The target was VacJ from Marinilabiliales, and the sequence used may represent just one domain of the protein. The binder was a 126-residue nanobody, numbered here sequentially along its chain rather than by an antibody scheme.

Target sequence: MLNTINRDALIIIPKQPLLDWVNYIYPEAPVTMESLGKHDHGNVYLIPETDHPDDALNYLRKNMELYFETELFDWCTDDKLWPKPLTWELFERWFDYSIQSVVVDMAKGPIMKDEY

Starting nanobody: QVQLQESGGGLVQAGGSLRLSCAASGSTSSIKITGWYRQAPGKEREFVAGIDFSRRIKYADSVKGRFTISRDNAKNTVYLQMNSLKPEDTAVYYCAVSMGSKLWYRIGSPKVMDYWGQGTQVTVSS

A model of the two together, with the target as the first chain:
């Protein structure tokens, strides 16, 4: 029995330009796409579900700065070093993304949210 | 703001064991990675072991098989169990944390850490 949830999944994964920027900031410990490995190098965001893929993309475009800043903070907590301005063009160059509308919770028990 | 307090250092004979603790207070829910680093006199601070909030653990080659990092979330404390200690393990041991989850890939560099403890001395006599 499958338990779908009322969310879409937004997946954001770094591309080479983001790694180039981080390697410029922290040159003594460089990271490559290979060193990230195939697991746990991206983020999954549960966003409000939509009926159409265009609506989900519009949501991301409208909220792009929030997601861009969240991604940048994961790699560099000093926001003085972040690129400016944060534009959609820059976002698409630095990240791959995908939006999945069928999200199935295969675990037993409720989803818990930590208050971070 | 996060405050870190190390404890558990001391003098021990070669082959002995010590367990270090790093107790965190303040905005602890924001911590994404915790690392142990050490600095011997006249040397640069070097990575020893790290644990991220989710599931990953990493060790410096020089300590693999002898040291074990672990975390007790209820106590906001990260531990470093040090077994089979050698005189070359003598150093001040520091815990440090970062709020940036992807800095995990650079945990070998102390520069990625946001907050540092004051350090605890470990001395291994021969």
């Amino acid at each position: 029995m499958l338990n779908t949830i009322n969310r879409d999944a937004l997946i954001i994964i770094p591309k080479q330009p983001l790694l180039d920027w981080v390697n410029y900031i922290y040159p003594e410990a460089p990271v490559t796409m290979e060193s990230l490995g195939k697991h746990d190098h991206g983020n999954v965001y549960l966003i409000p579900e939509t009926d159409h893929p265009d609506d989900a993309l519009n949501y991301l475009r409208k909220n792009m700065e929030l997601y861009f800043e969240t991604e940048l903070f994961d790699w560099c907590t000093d926001d003085k070093l972040w690129p400016k301005p944060l534009t959609w063009e820059l976002f698409e160059r630095w990240f791959d993304y995908s939006i999945q509308s069928v999200v199935v919770d295969m675990a037993k028990g409720p989803i818990m949210k930590d208050e971070y | 703001q996060v405050q870190l307090q190390e404890s558990g250092g001391g003098l021990v004979q070669a082959g002995g064991s010590l367990r270090l603790s790093c107790a965190a207070s303040g905005s602890t829910s924001s911590i994404k990675i915790t690392g142990w680093y050490r600095q011997a006199p006249g040397k640069e601070r070097e990575f020893v072991a790290g644990i991220d909030f989710s599931r990953r653990i990493k060790y410096a080659d020089s300590v693999k098989g002898r040291f074990t990092i672990s975390r007790d979330n209820a106590k906001n404390t990260v531990y470093l169990q040090m077994n089979s200690l050698k005189p070359e393990d003598t150093a001040v041991y520091y815990c440090a944390v970062s709020m940036g989850s992807k800095l995990w890939y650079r945990i070998g560099s102390p520069k990625v850490m946001d907050y540092w403890g004051q350090g605890t001395q470990v001395t291994v006599s021969s």

The site on the target combined helical residues, including Val22, Leu36 and Phe73 to Trp75, with the strand residue Asn43 and loop residues such as Tyr26, Glu28, Asp40 and Thr77. The nanobody met it mainly through CDR3. All structures and effects on binding described here were computed, and none was measured. Each variant was built on the best design so far, called the working design, and compared with it.

G100R replaced a CDR3 glycine that only grazed the target's Phe73, Asp74 and Thr77. Set against the working design, the variant was predicted to bind far worse. It could not be placed reliably on the target, so there were no new contacts to read. The glycine may have occupied a spot too cramped for arginine, or allowed a backbone shape the loop needed.

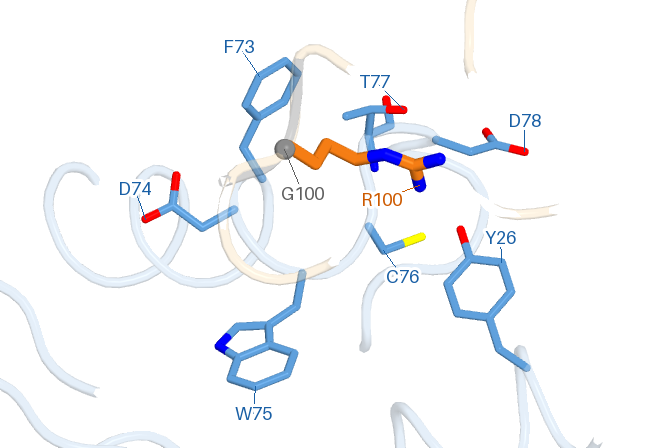
G100R laid onto the earlier design's pose near target Phe73 to Asp78, with the old residue gray, the new side chain orange and target residues blue. The close-ups each come from a single predicted structure, whose polar contacts are dashed; the discussion ignores those that don't recur across predictions.

S54K changed a CDR2 serine that had no consistent contact with the target. With this edit present, the nanobody's predicted hold tightened, and the variant became the working design. Lys54 made no consistent contact either, so the contacts did not explain the gain. Added positive charge may have suited this acidic target at a distance.

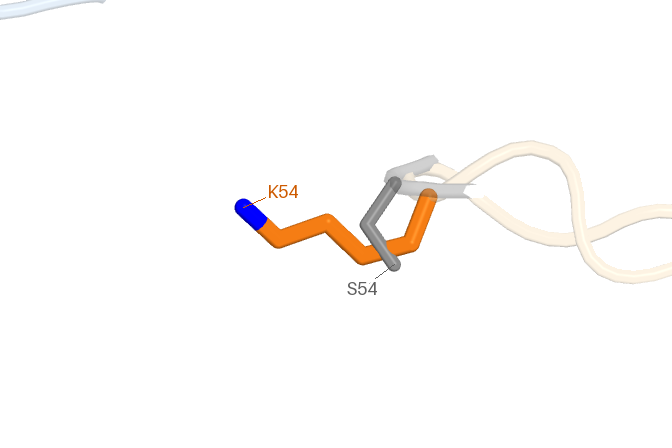
S54K, with no target residue close enough to draw.

T28Y+G100W+Y105E changed Thr28 in CDR1, which brushed target Tyr116, along with Gly100 and Tyr105, whose ring lay against target Val31, Leu36 and Trp75. In silico, affinity declined sharply, and no dependable binding geometry emerged. Tryptophan could have crowded position 100, while glutamate would have brought charge to a hydrophobic patch, but the blame could not be assigned to one edit.

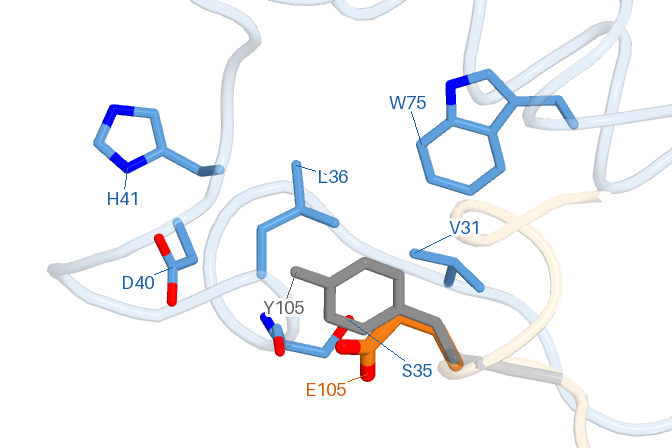
Y105E laid onto the earlier design's pose near target Val31, Leu36, Asp40 and Trp75.

G100E put an acidic side chain on the glycine beside target Phe73, Asp74 and Thr77. Applied to the working design, it was predicted to disfavor binding. Glu100 hydrogen-bonded to target Tyr26 and Thr77 and rested against Trp75, Cys76 and Thr77, while the nanobody's Arg56 gained a salt bridge to Asp40. However, its neighbors suffered: Met99 left Phe73, Lys102 lost its salt bridge to Asp74, and Leu103 lost its backbone hydrogen bond to Asp74. Making room for the side chain apparently cost more than its contacts returned.

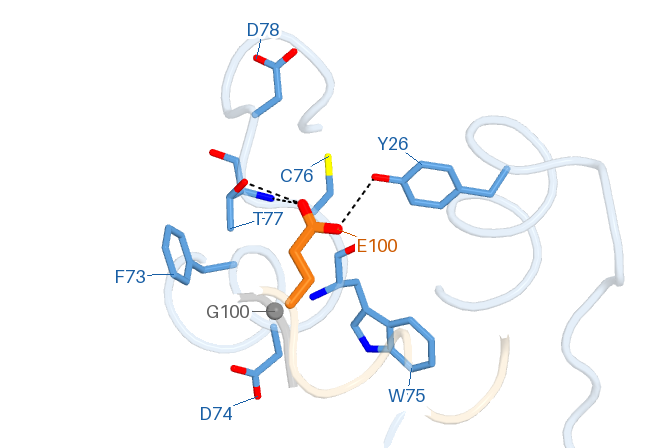
G100E among target Tyr26 and Phe73 to Asp78.

M99L+G100F+K102V altered Met99, which rested on target Phe73, together with Gly100 and Lys102. The lysine hydrogen-bonded to target Asn43, lay against Trp75, and held Asp74 through both a salt bridge and a backbone hydrogen bond. The result was a far looser predicted binder, with no trustworthy placement. Valine could not have reproduced lysine's polar reach, and phenylalanine added bulk at position 100, though these effects were not separated.

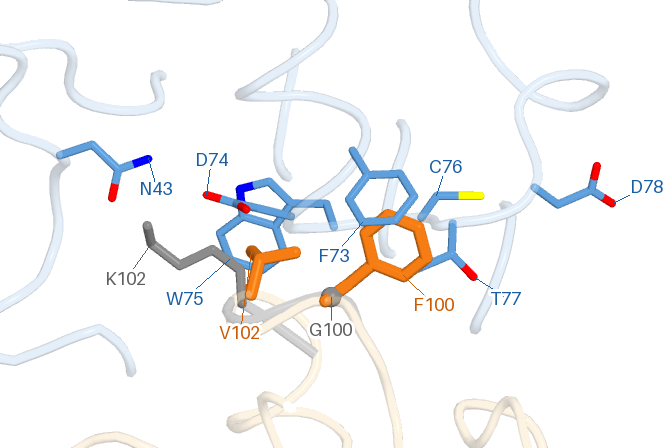
K102V and G100F laid onto the earlier design's pose near target Asn43 and Phe73 to Asp78.

G100T gave the glycine skirting target Phe73, Asp74 and Thr77 a small, branched side chain. The modelled association was much weaker than in the working design, and the complex was again uncertain. Since positive, negative and small neutral replacements had each done worse alone, the likely requirement was glycine's minimal size or backbone freedom.

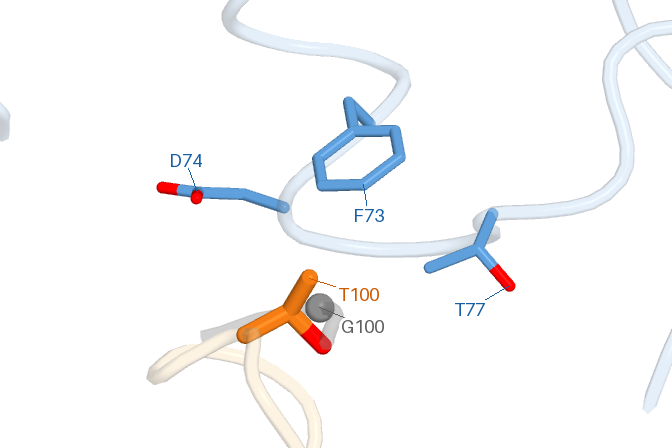
G100T beside target Phe73, Asp74 and Thr77.

Y105N exchanged the ring covering target Val31, Leu36 and Trp75 for a short amide. In the comparison, predicted binding proved inferior. Asn105 made no lasting contact, and both the Lys102 salt bridge and the Leu103 backbone bond to target Asp74 disappeared, although Lys54 gained a salt bridge to Asp40. The ring probably both covered a hydrophobic surface and steadied the rest of the loop.

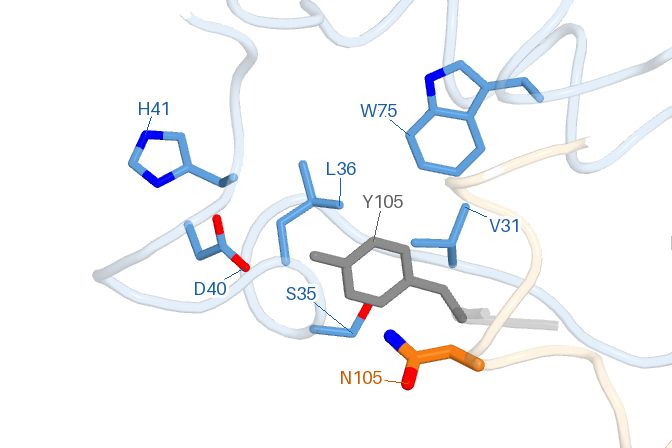
Y105N near target Val31, Leu36, Asp40 and Trp75.

I31L swapped a CDR1 isoleucine, in marginal contact with target Tyr116, for its isomer. The nanobody's computed grip stayed about the same, and the edit was not kept. Leu31 did not engage the target, and the nanobody's Ser109 lost its hydrogen bond to Glu28. Neither contact appeared to matter much.

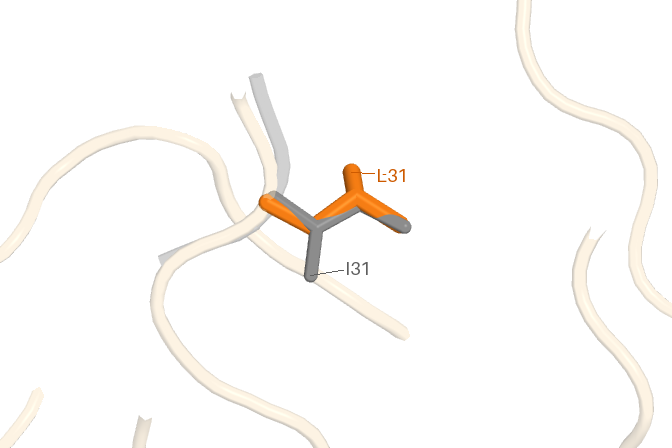
I31L, with no target residue within drawing range.

T28Y+S101Y+V112Y placed tyrosines at Thr28, near target Tyr116, at Ser101, which hydrogen-bonded to Asp74 through backbone and side chain, and at Val112, which leaned on Tyr26. Computed affinity fell below that of the working design. Tyr28 found no stable partner, Tyr101 kept only the backbone bond, and Tyr112 still lay against Tyr26. Lys102 lost its hydrogen bond to Asn43 and its salt bridge to Asp74, and Leu103 lost its backbone bond to Asp74. The added bulk seemed to unsettle CDR3, though no single tyrosine could be held responsible.

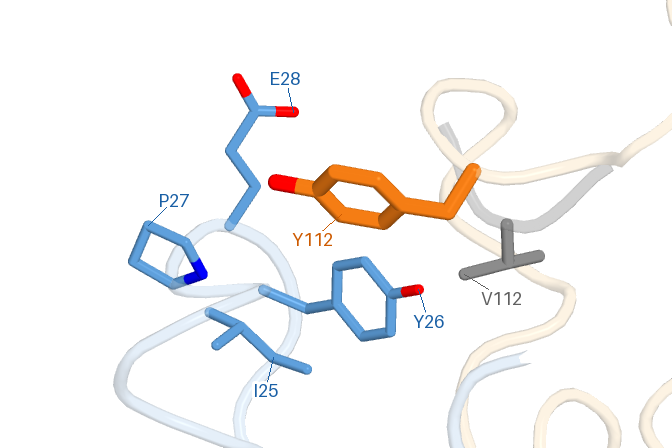
V112Y beside target Ile25, Tyr26, Pro27 and Glu28.

T28W enlarged the threonine that brushed target Tyr116. It was predicted to be binding-neutral and was left behind. Trp28 formed no persistent contact, suggesting that this position offered a large ring nothing to settle against.

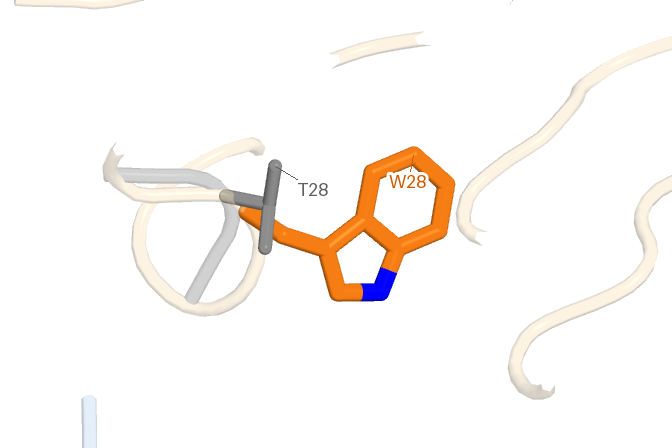
T28W, with no target residue near enough to show.

S29K+K102Q+S109K changed Ser29, which touched target Glu115 and Tyr116 and shared a backbone hydrogen bond with the latter. It also replaced Lys102, engaged with Asn43, Asp74 and Trp75, and Ser109, hydrogen-bonded to Glu28. The resulting nanobody was predicted to bind much more loosely, and its position on the target was unresolved. Removing the positive charge at 102 was one plausible cause, but either new lysine could also have interfered.

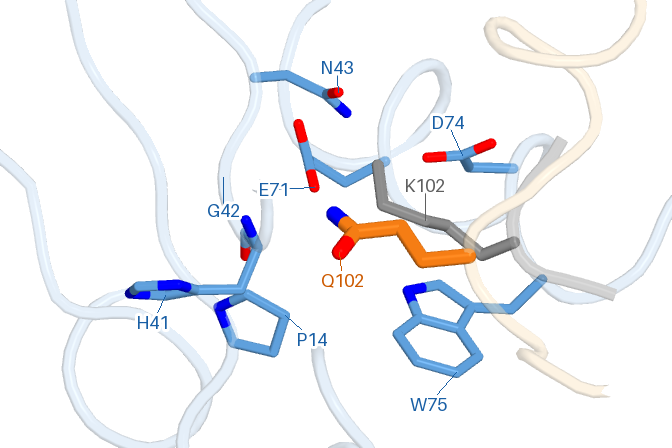
K102Q near target Asn43, Glu71, Asp74 and Trp75.

R56Q neutralized a CDR2 arginine in slight contact with target Asp40. The predicted association was about as strong as before, so the working design stood. Gln56 stayed clear of the target, Lys54 picked up a salt bridge to Asp40, and Lys102 lost its own to Asp74. These shifts may have offset each other, or may simply have carried little weight.

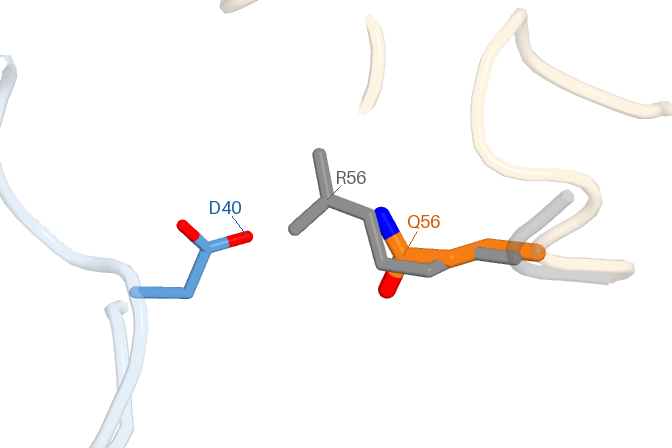
R56Q near target Asp40.

S109L replaced the CDR3 serine that hydrogen-bonded to target Glu28 with a nonpolar residue. Against the working design, predicted binding was superior, and the edit was carried forward. Leu109 nestled against target Glu28 and Ala29. Elsewhere in the nanobody, Lys111 gained contact with Tyr26 and Lys54 formed a salt bridge to Asp40, while Arg106 lost its hydrogen bond to the Tyr26 backbone. Covering this target loop was probably worth more than a serine hydrogen bond that water could readily replace.

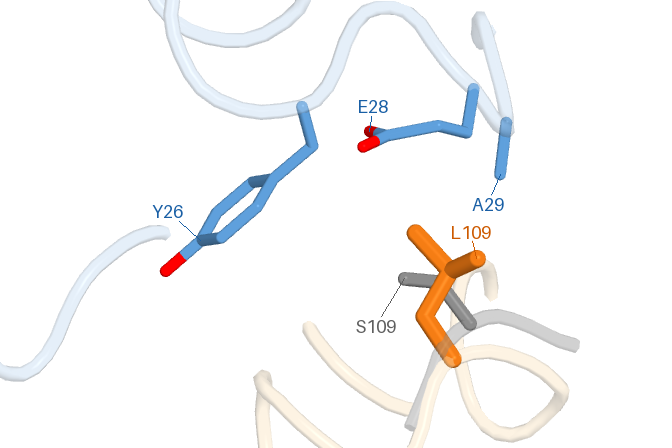
S109L beside target Tyr26, Glu28 and Ala29.

M99L, this time alone, shortened the side chain resting on target Phe73. In silico, affinity was on par with the working design, and methionine was retained. Leu99 also lay against Phe73, so either hydrophobic residue seemed adequate. This suggested that the earlier collapse of M99L+G100F+K102V had come from the other edits.

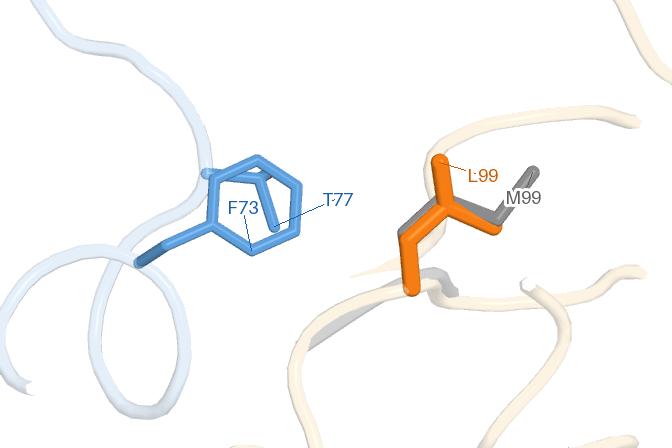
M99L next to target Phe73 and Thr77.

S101A+K102R+R106L changed Ser101, hydrogen-bonded to target Asp74, and Lys102, which engaged Asn43, Asp74 and Trp75. It also replaced Arg106, which stretched across Val22, Tyr26, Ala29 and Val31 and hydrogen-bonded to Asn23 and the Ala29 backbone. Together, the edits were predicted to favor binding, and all were adopted. Ala101 kept the backbone bond to Asp74. Arg102 lacked the salt bridge but preserved lysine's other contacts and added hydrogen bonds to the backbones of Asp40 and Gly42. Leu106 gave up arginine's hydrogen bonds, kept its nonpolar contacts and reached Trp75, while the nanobody's Tyr105 lost touch with Val31. Leucine plausibly suited the hydrophobic patch, and arginine's broad guanidinium group the backbone carbonyls, but no edit was isolated.

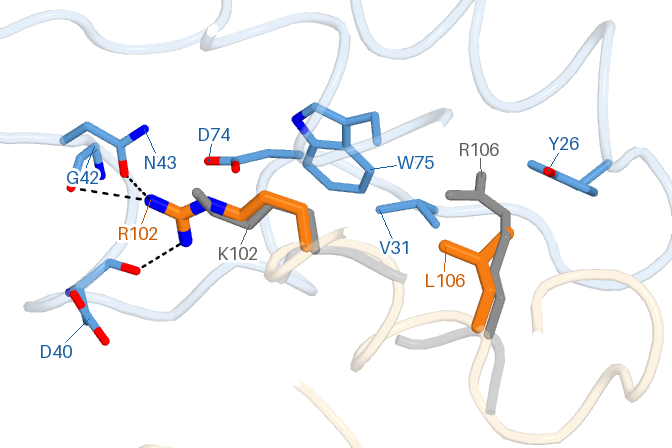
R106L and K102R among target Tyr26, Val31, Asp40, Gly42, Asn43, Asp74 and Trp75.

The best design overall therefore carried S54K+S101A+K102R+R106L+S109L. It was predicted to bind far better than the starting nanobody, with a confidently modelled interface.

Final nanobody: QVQLQESGGGLVQAGGSLRLSCAASGSTSSIKITGWYRQAPGKEREFVAGIDFKRRIKYADSVKGRFTISRDNAKNTVYLQMNSLKPEDTAVYYCAVSMGARLWYLIGLPKVMDYWGQGTQVTVSS

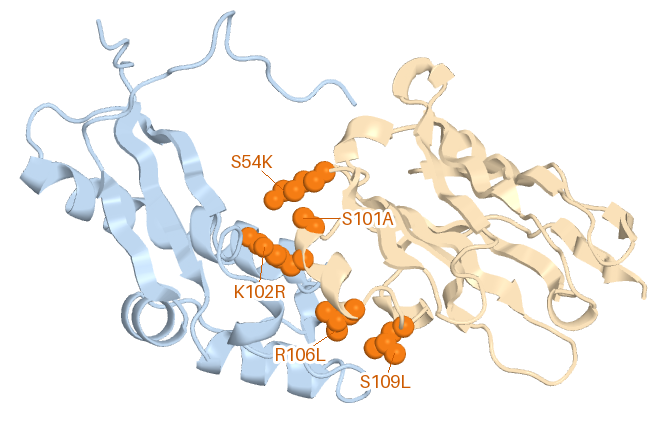
The whole final complex, with the target pale blue, the nanobody pale orange and the side chains that differ from the start as orange spheres.

For this target, the predictions favored a CDR3 whose backbone, at binder positions 101 to 103, hydrogen-bonded to target Asp74. That arrangement went with glycine at 100, a small residue at 101, and a long, positively charged hydrogen-bond donor at 102 reaching Asn43. The salt bridge to Asp74 appeared dispensable, whereas loss of the Leu103 backbone bond repeatedly accompanied weaker predicted binding.

Around that core, the models favored nonpolar coverage: methionine or leucine at binder position 99 against target Phe73, Leu103 and Val112 against Tyr26, Tyr105 against Leu36 and Trp75, Leu106 in the patch between Val22 and Trp75, and Leu109 over Glu28 and Ala29. The binder's Ser29, Lys111 and Asp114 supplied polar contacts to target Tyr116, Glu28 and Thr77, respectively, and lysine was preferred at 54 for reasons that remained uncertain. Single edits at 28, 31 and 56 offered no predicted gain. The predictions argued against adding a side chain at 100 or replacing the ring at 105 with a short polar group and, less firmly because the edits came in combinations, against bulk at 101 or a neutral residue at 102.